This thread is about the DUF952 domain-containing protein from Alphaproteobacteria; the sequence shown may be one domain of it.

Target sequence: MPLIFKIESESVWREAVATGWYAGADVDRSDGFVHFSTAQQITETAQRHFRGRAGLLAVAFEASDFGDRLVWEPSRGGALFPHLYPAAEGARIGLDPTRALWTMELPLGSDGVPIIPDRILAC

Starting antibody Fv, heavy chain then light chain, each numbered straight along its own sequence: VH: EVQLQQSGPELVQPGASVKISCKTSGYASGFPKIHWVKQSHGKSLEWIGGIGNYFSSTSYKQSFKDKATLTVDKSSSTAYMELNSLTSEDSAVYYCATHKYDYWGQGTLVTVSA VL: DILLTQSPAILSVSPGERVSFSCRASQSVDNYLHWFQQRINGSPRLLIEYADNSASGIPSRFSGSGSGTDFTLTINSVESEDIADYYCQQGLSLPHTFGSGTKLEIK

Co-folded model of the target and the binder:
């Protein structure tokens, strides 16, 4: 069972925990699903989308916990990426943050790219 | 190699409808979210809408909400856009593209004759 | 809707010159700004994604920069095959929007 990961700002994630709903990033709302990465994908995600960004977390989830809402779709380079769709037609995107298994801080590297901890890479 | 193959050009009368197809191939598995884009002659690109795989989820630019209908047939890996009540303002090239816009169809010319 | 303003409308340069295309967004799009080339009678071709990442197969003479509201596409040594229209596009918010385009002409 693969873990999947969301990179998000620590402040946004803490607010989601406090309110009980993570509504996704702006791009997730535009795309109509929450974007995740696998352990094999997350380094490139950090490089492409999060360069220069401090204060980030990787939030770990169990892919099977989302059931049919999690759809593996071709995206970057034709590879399959996990996308979390709304629970029903017309529903908002997002997730209950209590589904998170754990979080890890992503410190900013000297090259401006968030560092992915070995714990995540080993998953 | 990923390819999007669109149906051929359409010459139609005002008030008619057309249905443009966009067949995807070259993915090992899965079917990508598809966006549709209009380009009038000599003008920029205009996003019409997008359609995902799950729940036939669709989104439309407001100005196309009553003009375009997006559907997908997953069994044939084909997306469709139907344009209704055509006028001369609908004459354009229509493109389908994959979600990241990294693959585009060849375009379908729709000409609405006065 | 997020308006993307491209300038200038037409660039006319000699082969080998460095050229830059400007795209300004009416509000921040973070780095969700992408660049496309469209040759005459062709489909759009993704050049640069996420402001500064080259798409697959794109010659190294193309580069992108910027974040937020101000973005630049640069060709460091223009070749005759670069004759095309160039568009920026934002994917942060619906509706996705494209700029009005810049036409590149080679003298």
């Amino acid at each position: 069972m693969p873990l999947i990961f969301k990179i998000e700002s620590e402040s946004v994630w803490r607010e989601a925990v406090a309110t009980g709903w993570y509504a996704g990033a702006d791009v997730d709302r535009s795309d109509g699903f929450v974007h995740f990465s696998t352990a094999q994908q997350i380094t490139e995600t950090a490089q492409r989308h999060f360069r220069g960004r401090a204060g980030l977390l990787a939030v770990a989830f169990e892919a099977s916990d989302f059931g049919d809402r999690l759809v593996w779709e071709p995206s970057r380079g034709g590879a399959l990426f996990p996308h979390l769709y709304p629970a029903a037609e017309g529903a908002r995107i997002g997730l209950d943050p209590t589904r998170a298994l754990w979080t890890m801080e992503l410190p900013l590297g000297s090259d401006g790219v968030p560092i992915i901890p070995d714990r995540i890479l080993a998953c | 190699e990923v390819q999007l193959q669109q149906s051929g050009p359409e010459l139609v009368q005002p008030g008619a409808s057309v249905k443009i197809s966009c067949k995807t191939s070259g993915y090992a598995s899965g079917f990508p979210k598809i966006h549709w884009v209009k380009q009038s002659h000599g003008k920029s690109l205009e996003w019409i809408g997008g359609i995902g795989n799950y729940f036939s989820s669709t989104s439309y630019k407001q100005s196309f909400k009553d003009k375009a209908t997006l559907t997908v047939d997953k069994s044939s890996s084909t997306a469709y856009m139907e344009l209704n009540s055509l006028t001369s303002e609908d004459s354009a090239v229509y493109y389908c593209a994959t979600h990241k816009y990294d693959y585009w169809g060849q375009g379908t010319l729709v000409t609405v004759s006065a | 809707d997020i308006l993307l303003t491209q300038s200038p409308a037409i660039l006319s340069v000699s082969p080998g010159e460095r050229v830059s295309f400007s795209c300004r967004a009416s509000q921040s799009v973070d780095n969700y700004l992408h660049w496309f080339q469209q040759r005459i009678n062709g489909s759009p071709r993704l050049l640069i994604e996420y402001a500064d990442n080259s798409a697959s197969g794109i010659p190294s003479r193309f580069s992108g920069s910027g974040s937020g509201t101000d973005f630049t596409l640069t060709i460091n040594s223009v070749e005759s095959e670069d004759i095309a229209d160039y568009y920026c596009q934002q994917g942060l918010s619906l509706p996705h929007t494209f700029g009005s385009g810049t036409k590149l002409e080679i003298k």

Everything below, from the structures to the verdicts on binding, comes from computer prediction, and nothing was measured in a lab.

The first round paired heavy-chain S57L with light-chain N53E. Heavy-chain Ser57, in CDR-H2, only grazed the target's Tyr85, while light-chain Asn53, in CDR-L2, lay against the target's Arg48. The pair is predicted to bind worse, so the starting design stayed in place. The model could not place either new side chain reliably. Glu53 should have suited a positively charged arginine, so the contacts don't explain the result, and the pair can't say which mutation did the harm.

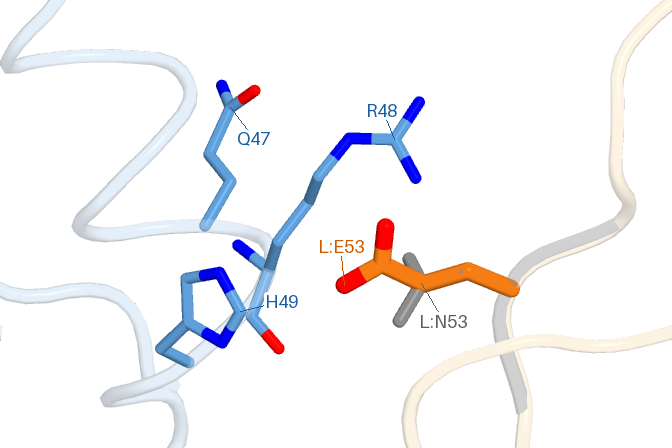
Light-chain N53E near target residues Gln47, Arg48 and His49, with the old side chain in gray, the new one in orange and the target in blue; the variant is laid onto the earlier design's pose. In every panel, a dashed line is a polar contact in that particular model; the text follows the consensus of the predictions, so the two can differ.

Next came two neighbors in CDR-H1, heavy-chain F31L plus P32I. Phe31 lightly touched the target's Glu73 and Pro74, and Pro32 rested on that same Pro74. Computed binding went down, and the starting design was kept. No dependable placement came out for Leu31 or Ile32. Both swaps kept the side chains greasy, so loss of hydrophobic character is not an obvious culprit, and the contacts leave the cause open.

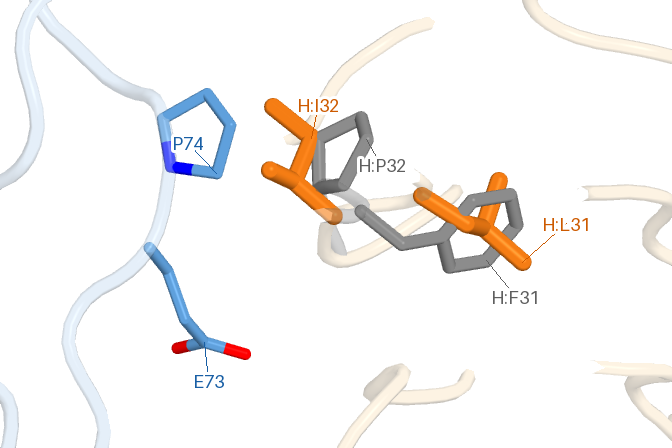
Heavy-chain F31L and P32I near target residues Glu73 and Pro74, with the variant laid onto the earlier design's pose.

The following round changed the tip of CDR-H2 with heavy-chain Y54I plus F55N. Tyr54 hydrogen-bonded to the backbone of the target's Asp68 and packed against Asp68, Arg69, Val71 and Tyr85. Phe55 covered the target's Ala87 and Ala88. The double mutant came out far behind in the prediction and was dropped. Neither replacement had a trustworthy pose. Likely two aromatic contacts were lost at once: isoleucine cannot make tyrosine's side-chain hydrogen bond, and asparagine is a poor match for alanines.

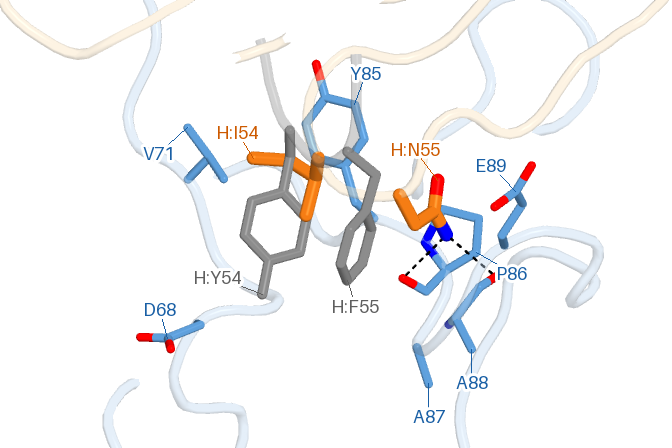
Heavy-chain Y54I and F55N near target residues Asp68, Val71, Tyr85, Pro86, Ala87, Ala88 and Glu89.

Heavy-chain S29N plus F55P was tried next. Ser29, in CDR-H1, made only slight contact with the target's Pro74 and Leu80; Phe55 was still the residue covering Ala87 and Ala88. This pair is predicted to bind worse, and the best design so far did not change. The new residues could not be positioned with confidence. One plausible reason is that proline is smaller than phenylalanine and would cover less of the alanine patch, though S29N may have contributed.

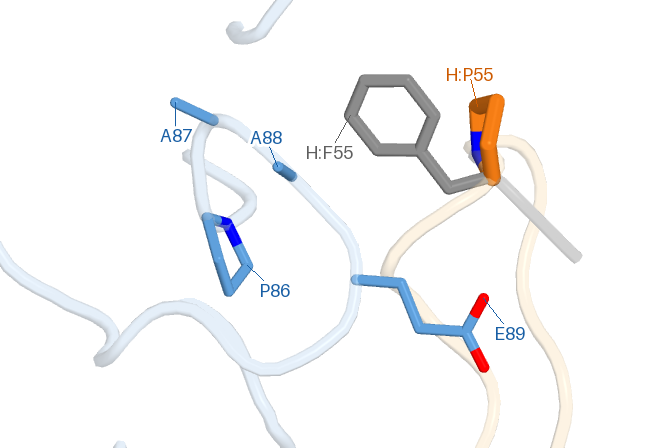
Heavy-chain F55P near target residues Pro86, Ala87, Ala88 and Glu89.

Then heavy-chain H99T was combined with light-chain N53Q. His99, in CDR-H3, packed against the target's Asp31 and Phe33, and light-chain Asn53 sat on Arg48. The prediction put the pair behind, so both mutations were set aside. Again there was no reliable pose for either one. Threonine lacks histidine's aromatic ring, which may have weakened the contact with Phe33, but the effect of N53Q can't be separated here.

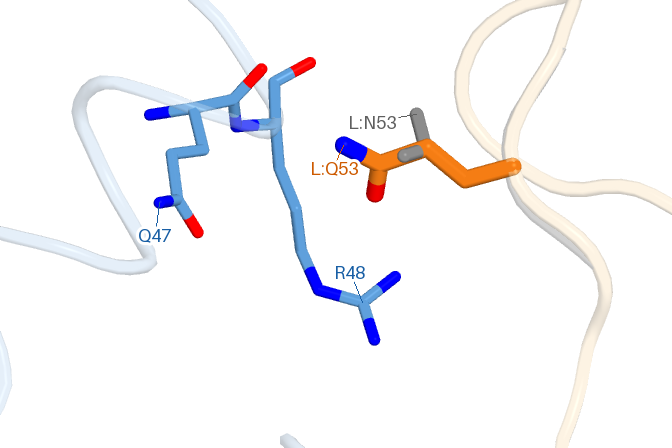
Light-chain N53Q near target residues Gln47 and Arg48, with the variant laid onto the earlier design's pose.

Heavy-chain S57L returned by itself. As before, Ser57 did little more than brush the target's Tyr85. Alone, the mutation still comes out behind in the prediction, and the starting design held. Leu57 had no well-defined position. So this change is unfavorable without any partner, possibly because the bulkier side chain is hard to accommodate there, though the contacts don't show that directly.

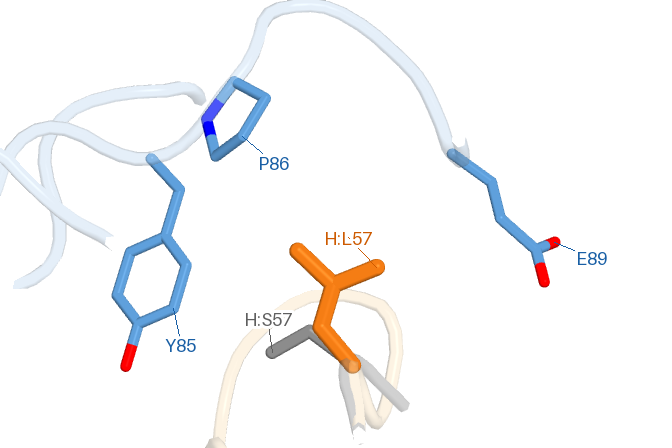
Heavy-chain S57L near target residues Tyr85, Pro86 and Glu89.

Another single mutation followed, K100D in CDR-H3 of the heavy chain. Lys100 was in loose contact with the target's His35, Ser75 and Arg76. Computed binding went up, and K100D was carried forward. Asp100 is modelled with hydrogen bonds to Ser75 and to the backbone of Arg76. A negative charge probably suits the neighborhood of Arg76 better than lysine's positive one.

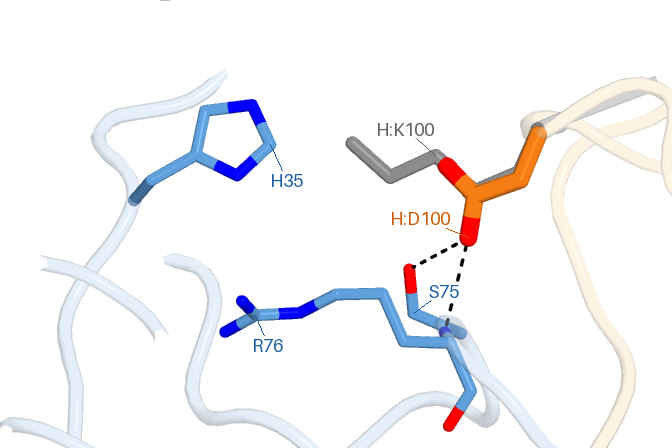
Heavy-chain K100D near target residues His35, Ser75 and Arg76.

On that background, the light chain received Y32H plus L92H. Tyr32, in CDR-L1, packed on the target's Val27 and His49 and hydrogen-bonded to His49. Leu92, in CDR-L3, packed on Val27, and its backbone hydrogen-bonded to the target's Ser30. The pair is predicted to bind far worse, so the K100D design remained the reference. Neither histidine settled into a credible pose. Histidine is more polar than leucine and smaller than tyrosine, so a poorer fit to Val27 is a reasonable guess.

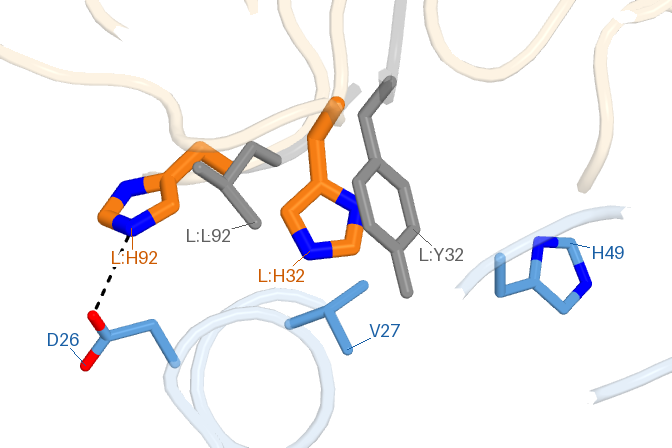
Light-chain Y32H and L92H near target residues Asp26, Val27 and His49.

The next mutation was heavy-chain K33S, in CDR-H1. Lys33 hydrogen-bonded to the backbone of the target's Asp31. With serine there, computed binding went down, and Lys33 was retained. Ser33 hydrogen-bonded to the target's Tyr85 instead, and heavy-chain Asn53 now packed on Glu73, but the backbone hydrogen bond from light-chain Leu92 to Ser30 disappeared. Serine also gives up a positive charge close to acidic Asp31, which may be the larger cost.

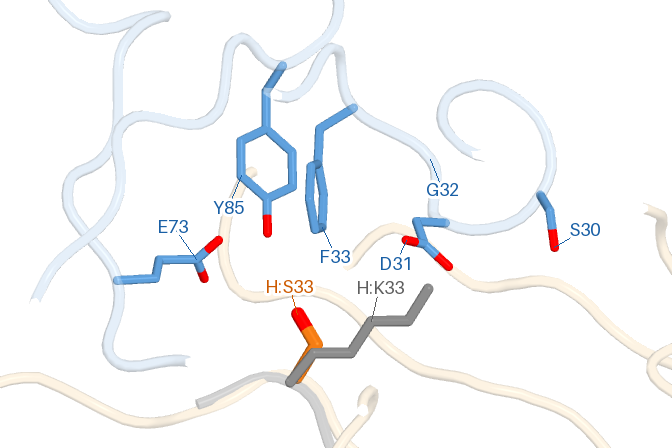
Heavy-chain K33S near target residues Ser30, Asp31, Gly32, Phe33, Glu73 and Tyr85.

Heavy-chain Y27G was then joined to light-chain N31H. Tyr27, in CDR-H1, packed on the target's Pro74 and Gly78; light-chain Asn31, in CDR-L1, hydrogen-bonded to the backbone of Arg48. This combination is predicted to bind better and became the best design so far. Gly27 made no lasting contact, but heavy-chain Ala28 and Phe31 moved onto Pro74, and Pro32 shifted from Pro74 to Phe33. Light-chain His31 both packed on and hydrogen-bonded to the target's His49. An aromatic ring facing His49 may have helped, though the pair doesn't reveal which mutation mattered.

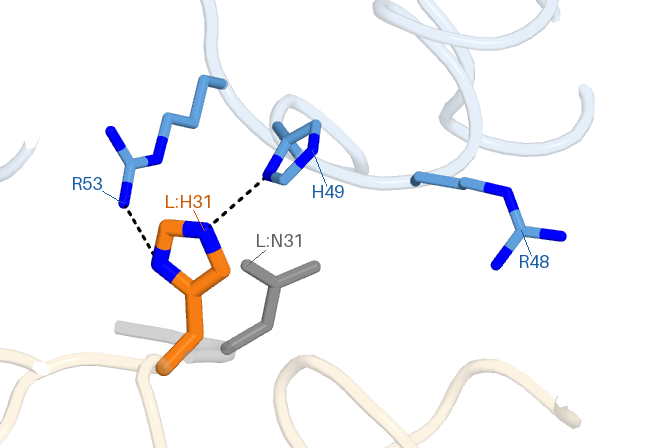
Light-chain N31H near target residues Arg48, His49 and Arg53.

Light-chain Y32L was tested alone. Tyr32 was now packing on the target's Val27. The prediction was essentially level, so the existing design was kept. Leu32 packed on both Asp26 and Val27, while light-chain His31 lost its hydrogen bond to His49. Leucine is also hydrophobic and fairly large, which probably lets it stand in for tyrosine against Val27.

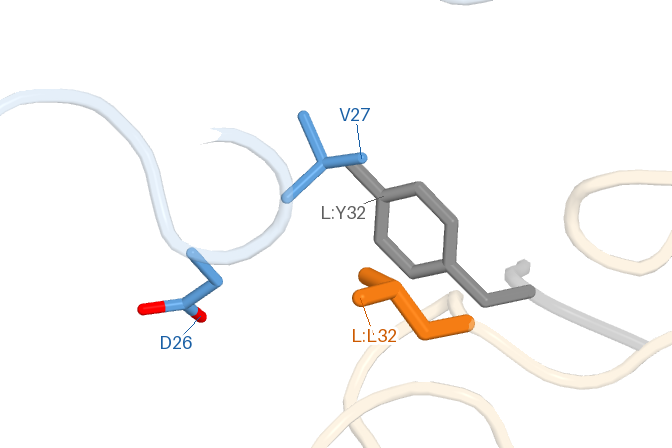
Light-chain Y32L near target residues Asp26 and Val27.

Heavy-chain P32Y plus G52L came next. Pro32 packed on the target's Phe33 and Glu73, while Gly52, in CDR-H2, had no steady contact. The double mutant comes out ahead in the prediction, and both changes were kept. Tyr32 packed on Phe33, Glu73, Pro74 and His83 and hydrogen-bonded to the backbone of Pro74; Leu52 packed on Phe33 and Tyr85. The likely gain is extra hydrophobic and aromatic surface against Phe33 and its neighbors, with the credit shared.

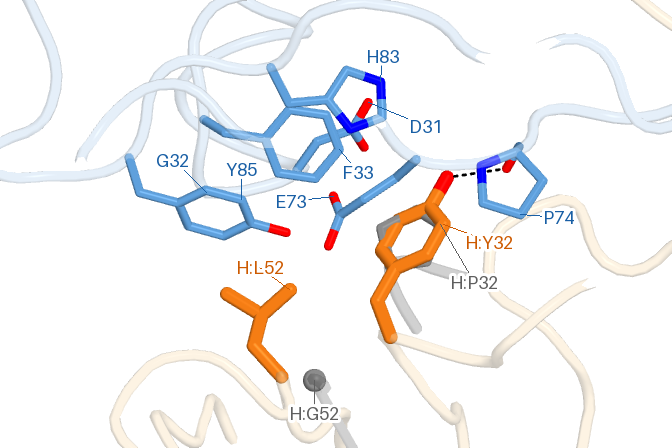
Heavy-chain P32Y and G52L near target residues Asp31, Gly32, Phe33, Glu73, Pro74, His83 and Tyr85.

Light-chain position 32 was revisited with Y32A. Tyr32 still packed on the target's Val27. Computed binding fell a long way, and tyrosine stayed. Ala32 had no steady contact with the target, and light-chain His31 lost both its packing on His49 and its hydrogen bond to it. Alanine is probably just too small to reach Val27.

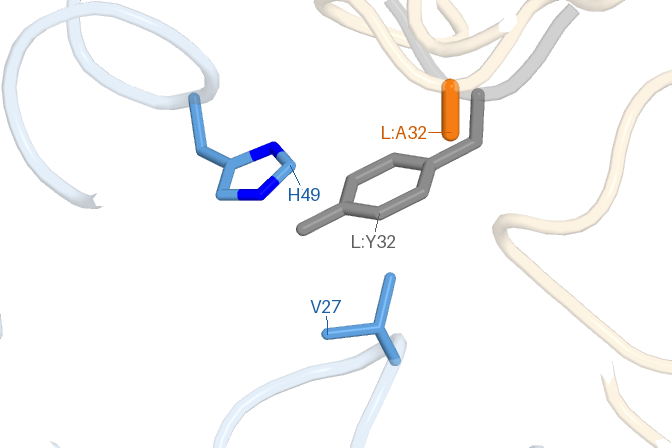
Light-chain Y32A near target residues Val27 and His49.

Heavy-chain F55E was then combined with light-chain Y32L. Phe55 now packed on the target's Ala88 and Glu89, and Tyr32 on Val27. The pair is predicted to bind far worse and was not adopted. Neither side chain was placed with confidence. Since Y32L alone had been roughly neutral on an earlier background, F55E is the stronger suspect: it puts a negative charge beside Glu89. That remains an inference.

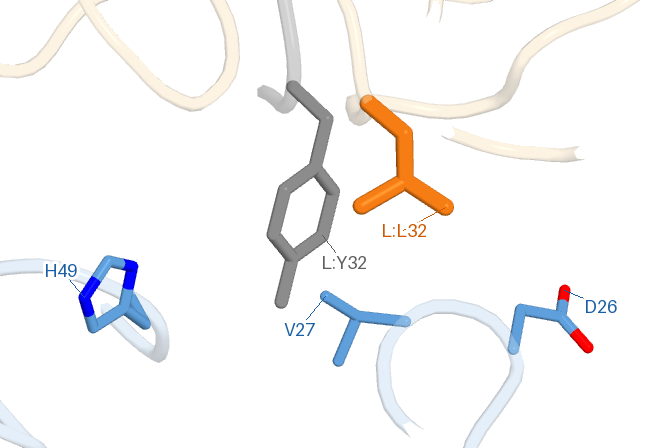
Light-chain Y32L near target residues Asp26, Val27 and His49.

Next up was heavy-chain Y54R plus light-chain N53Q. Tyr54 packed on the target's Tyr85 and Pro86 and hydrogen-bonded to the backbone of Pro86; light-chain Asn53 barely reached Arg48. The pair is predicted to bind better and replaced the previous best. Arg54 formed a salt bridge with Asp68, hydrogen-bonded to its backbone and kept packing on Tyr85. Gln53 packed on Arg48 and hydrogen-bonded to both its side chain and backbone. The opposite charges of Arg54 and Asp68 offer a likely reason, but N53Q may share the credit.

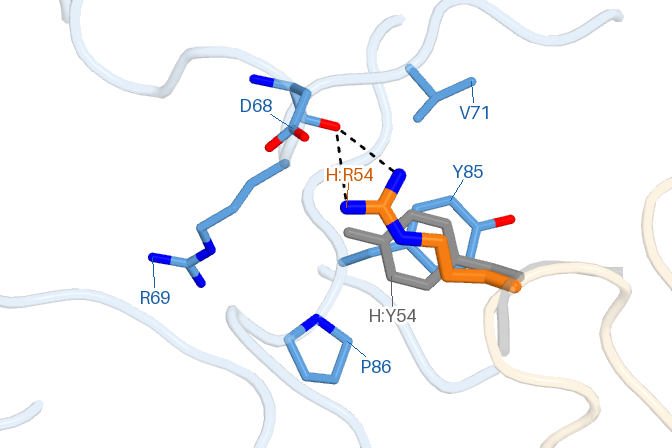
Heavy-chain Y54R near target residues Asp68, Arg69, Val71, Tyr85 and Pro86.

Heavy-chain S29L was paired with H99R. Ser29 packed on the target's Pro74, and His99 on Asp31. The result was a lower computed binding, so neither was kept. Leu29 still packed on Pro74, and Arg99 gained a salt bridge with Asp31, packing on Phe33 and a hydrogen bond to Ser75. Light-chain Leu92, however, lost its backbone hydrogen bond to Ser30. On paper the contacts look richer, so they don't account for the drop.

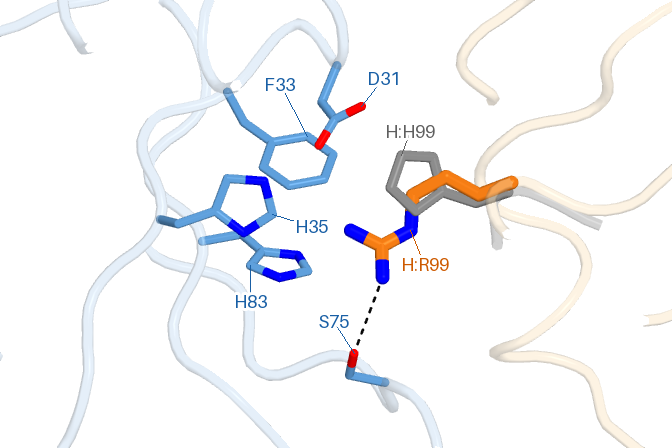
Heavy-chain H99R near target residues Asp31, Phe33, His35, Ser75 and His83.

Heavy-chain Y32N plus L52S reworked two positions already changed. Tyr32 packed on the target's Phe33, Glu73, Pro74 and His83 and hydrogen-bonded to the backbone of Pro74; Leu52 packed on Phe33 and Tyr85. The prediction placed this pair far behind, and Tyr32 and Leu52 were retained. Asn32 packed on Val71, Glu73 and Tyr85, while Ser52 hardly met Tyr85. Two smaller, more polar side chains probably left Phe33 poorly covered.

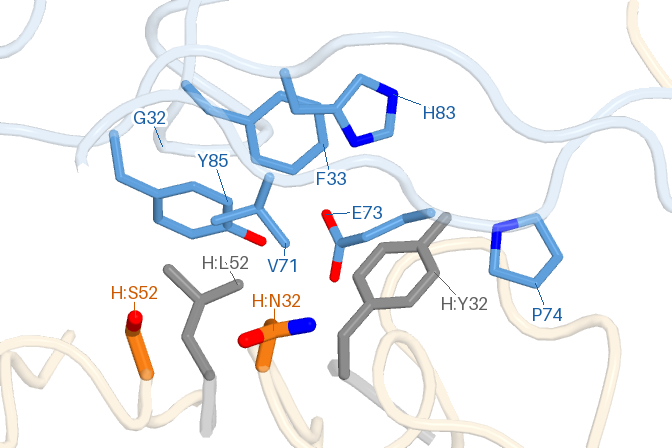
Heavy-chain Y32N and L52S near target residues Gly32, Phe33, Val71, Glu73, Pro74, His83 and Tyr85.

The overall best is therefore the design with heavy-chain Y27G, P32Y, G52L, Y54R and K100D plus light-chain N31H and N53Q. It is predicted to bind far better than the start.

Best design, heavy chain then light chain: VH: EVQLQQSGPELVQPGASVKISCKTSGGASGFYKIHWVKQSHGKSLEWIGGILNRFSSTSYKQSFKDKATLTVDKSSSTAYMELNSLTSEDSAVYYCATHDYDYWGQGTLVTVSA VL: DILLTQSPAILSVSPGERVSFSCRASQSVDHYLHWFQQRINGSPRLLIEYADQSASGIPSRFSGSGSGTDFTLTINSVESEDIADYYCQQGLSLPHTFGSGTKLEIK

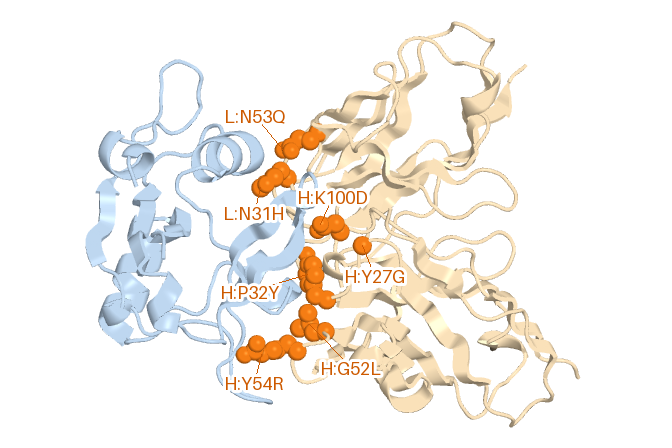
The whole final complex, with the target in pale blue, the binder in pale orange and the side chains that differ from the start as orange spheres.

So what does this target want from a binder? For the heavy chain, the predictions favor broad hydrophobic or aromatic side chains around the target's Phe33, Pro74 and Tyr85, with Tyr32 and Leu52 filling that role together. They favor Phe55 over the alanine patch: asparagine, proline and glutamate all fell behind there, though always alongside another mutation. Positive charge looks useful near the target's acidic residues, with Lys33 by Asp31 and Arg54 by Asp68. The Lys33 case rests on a single mutation, the Arg54 case on a pair. Charge alone isn't enough, since the pair containing H99R lost despite a new salt bridge; His99 is the safer choice, as threonine also lost in company. Asp100 was favored on its own, although its contacts no longer stand out in the final model.

For the light chain, position 32 needs a sizeable hydrophobic or aromatic side chain against Val27: tyrosine and leucine were about equal when compared directly, and alanine was far worse. Leu92 is worth keeping too, though its only replacement was tested with a partner. His31 facing His49 and Gln53 on Arg48 belong to the best design, but neither was isolated, and Gln53 also appeared in a losing pair. What to avoid is shrinking the hydrophobic contacts, putting negative charge at heavy-chain position 55, or placing leucine at heavy-chain position 57, which was unfavorable even alone.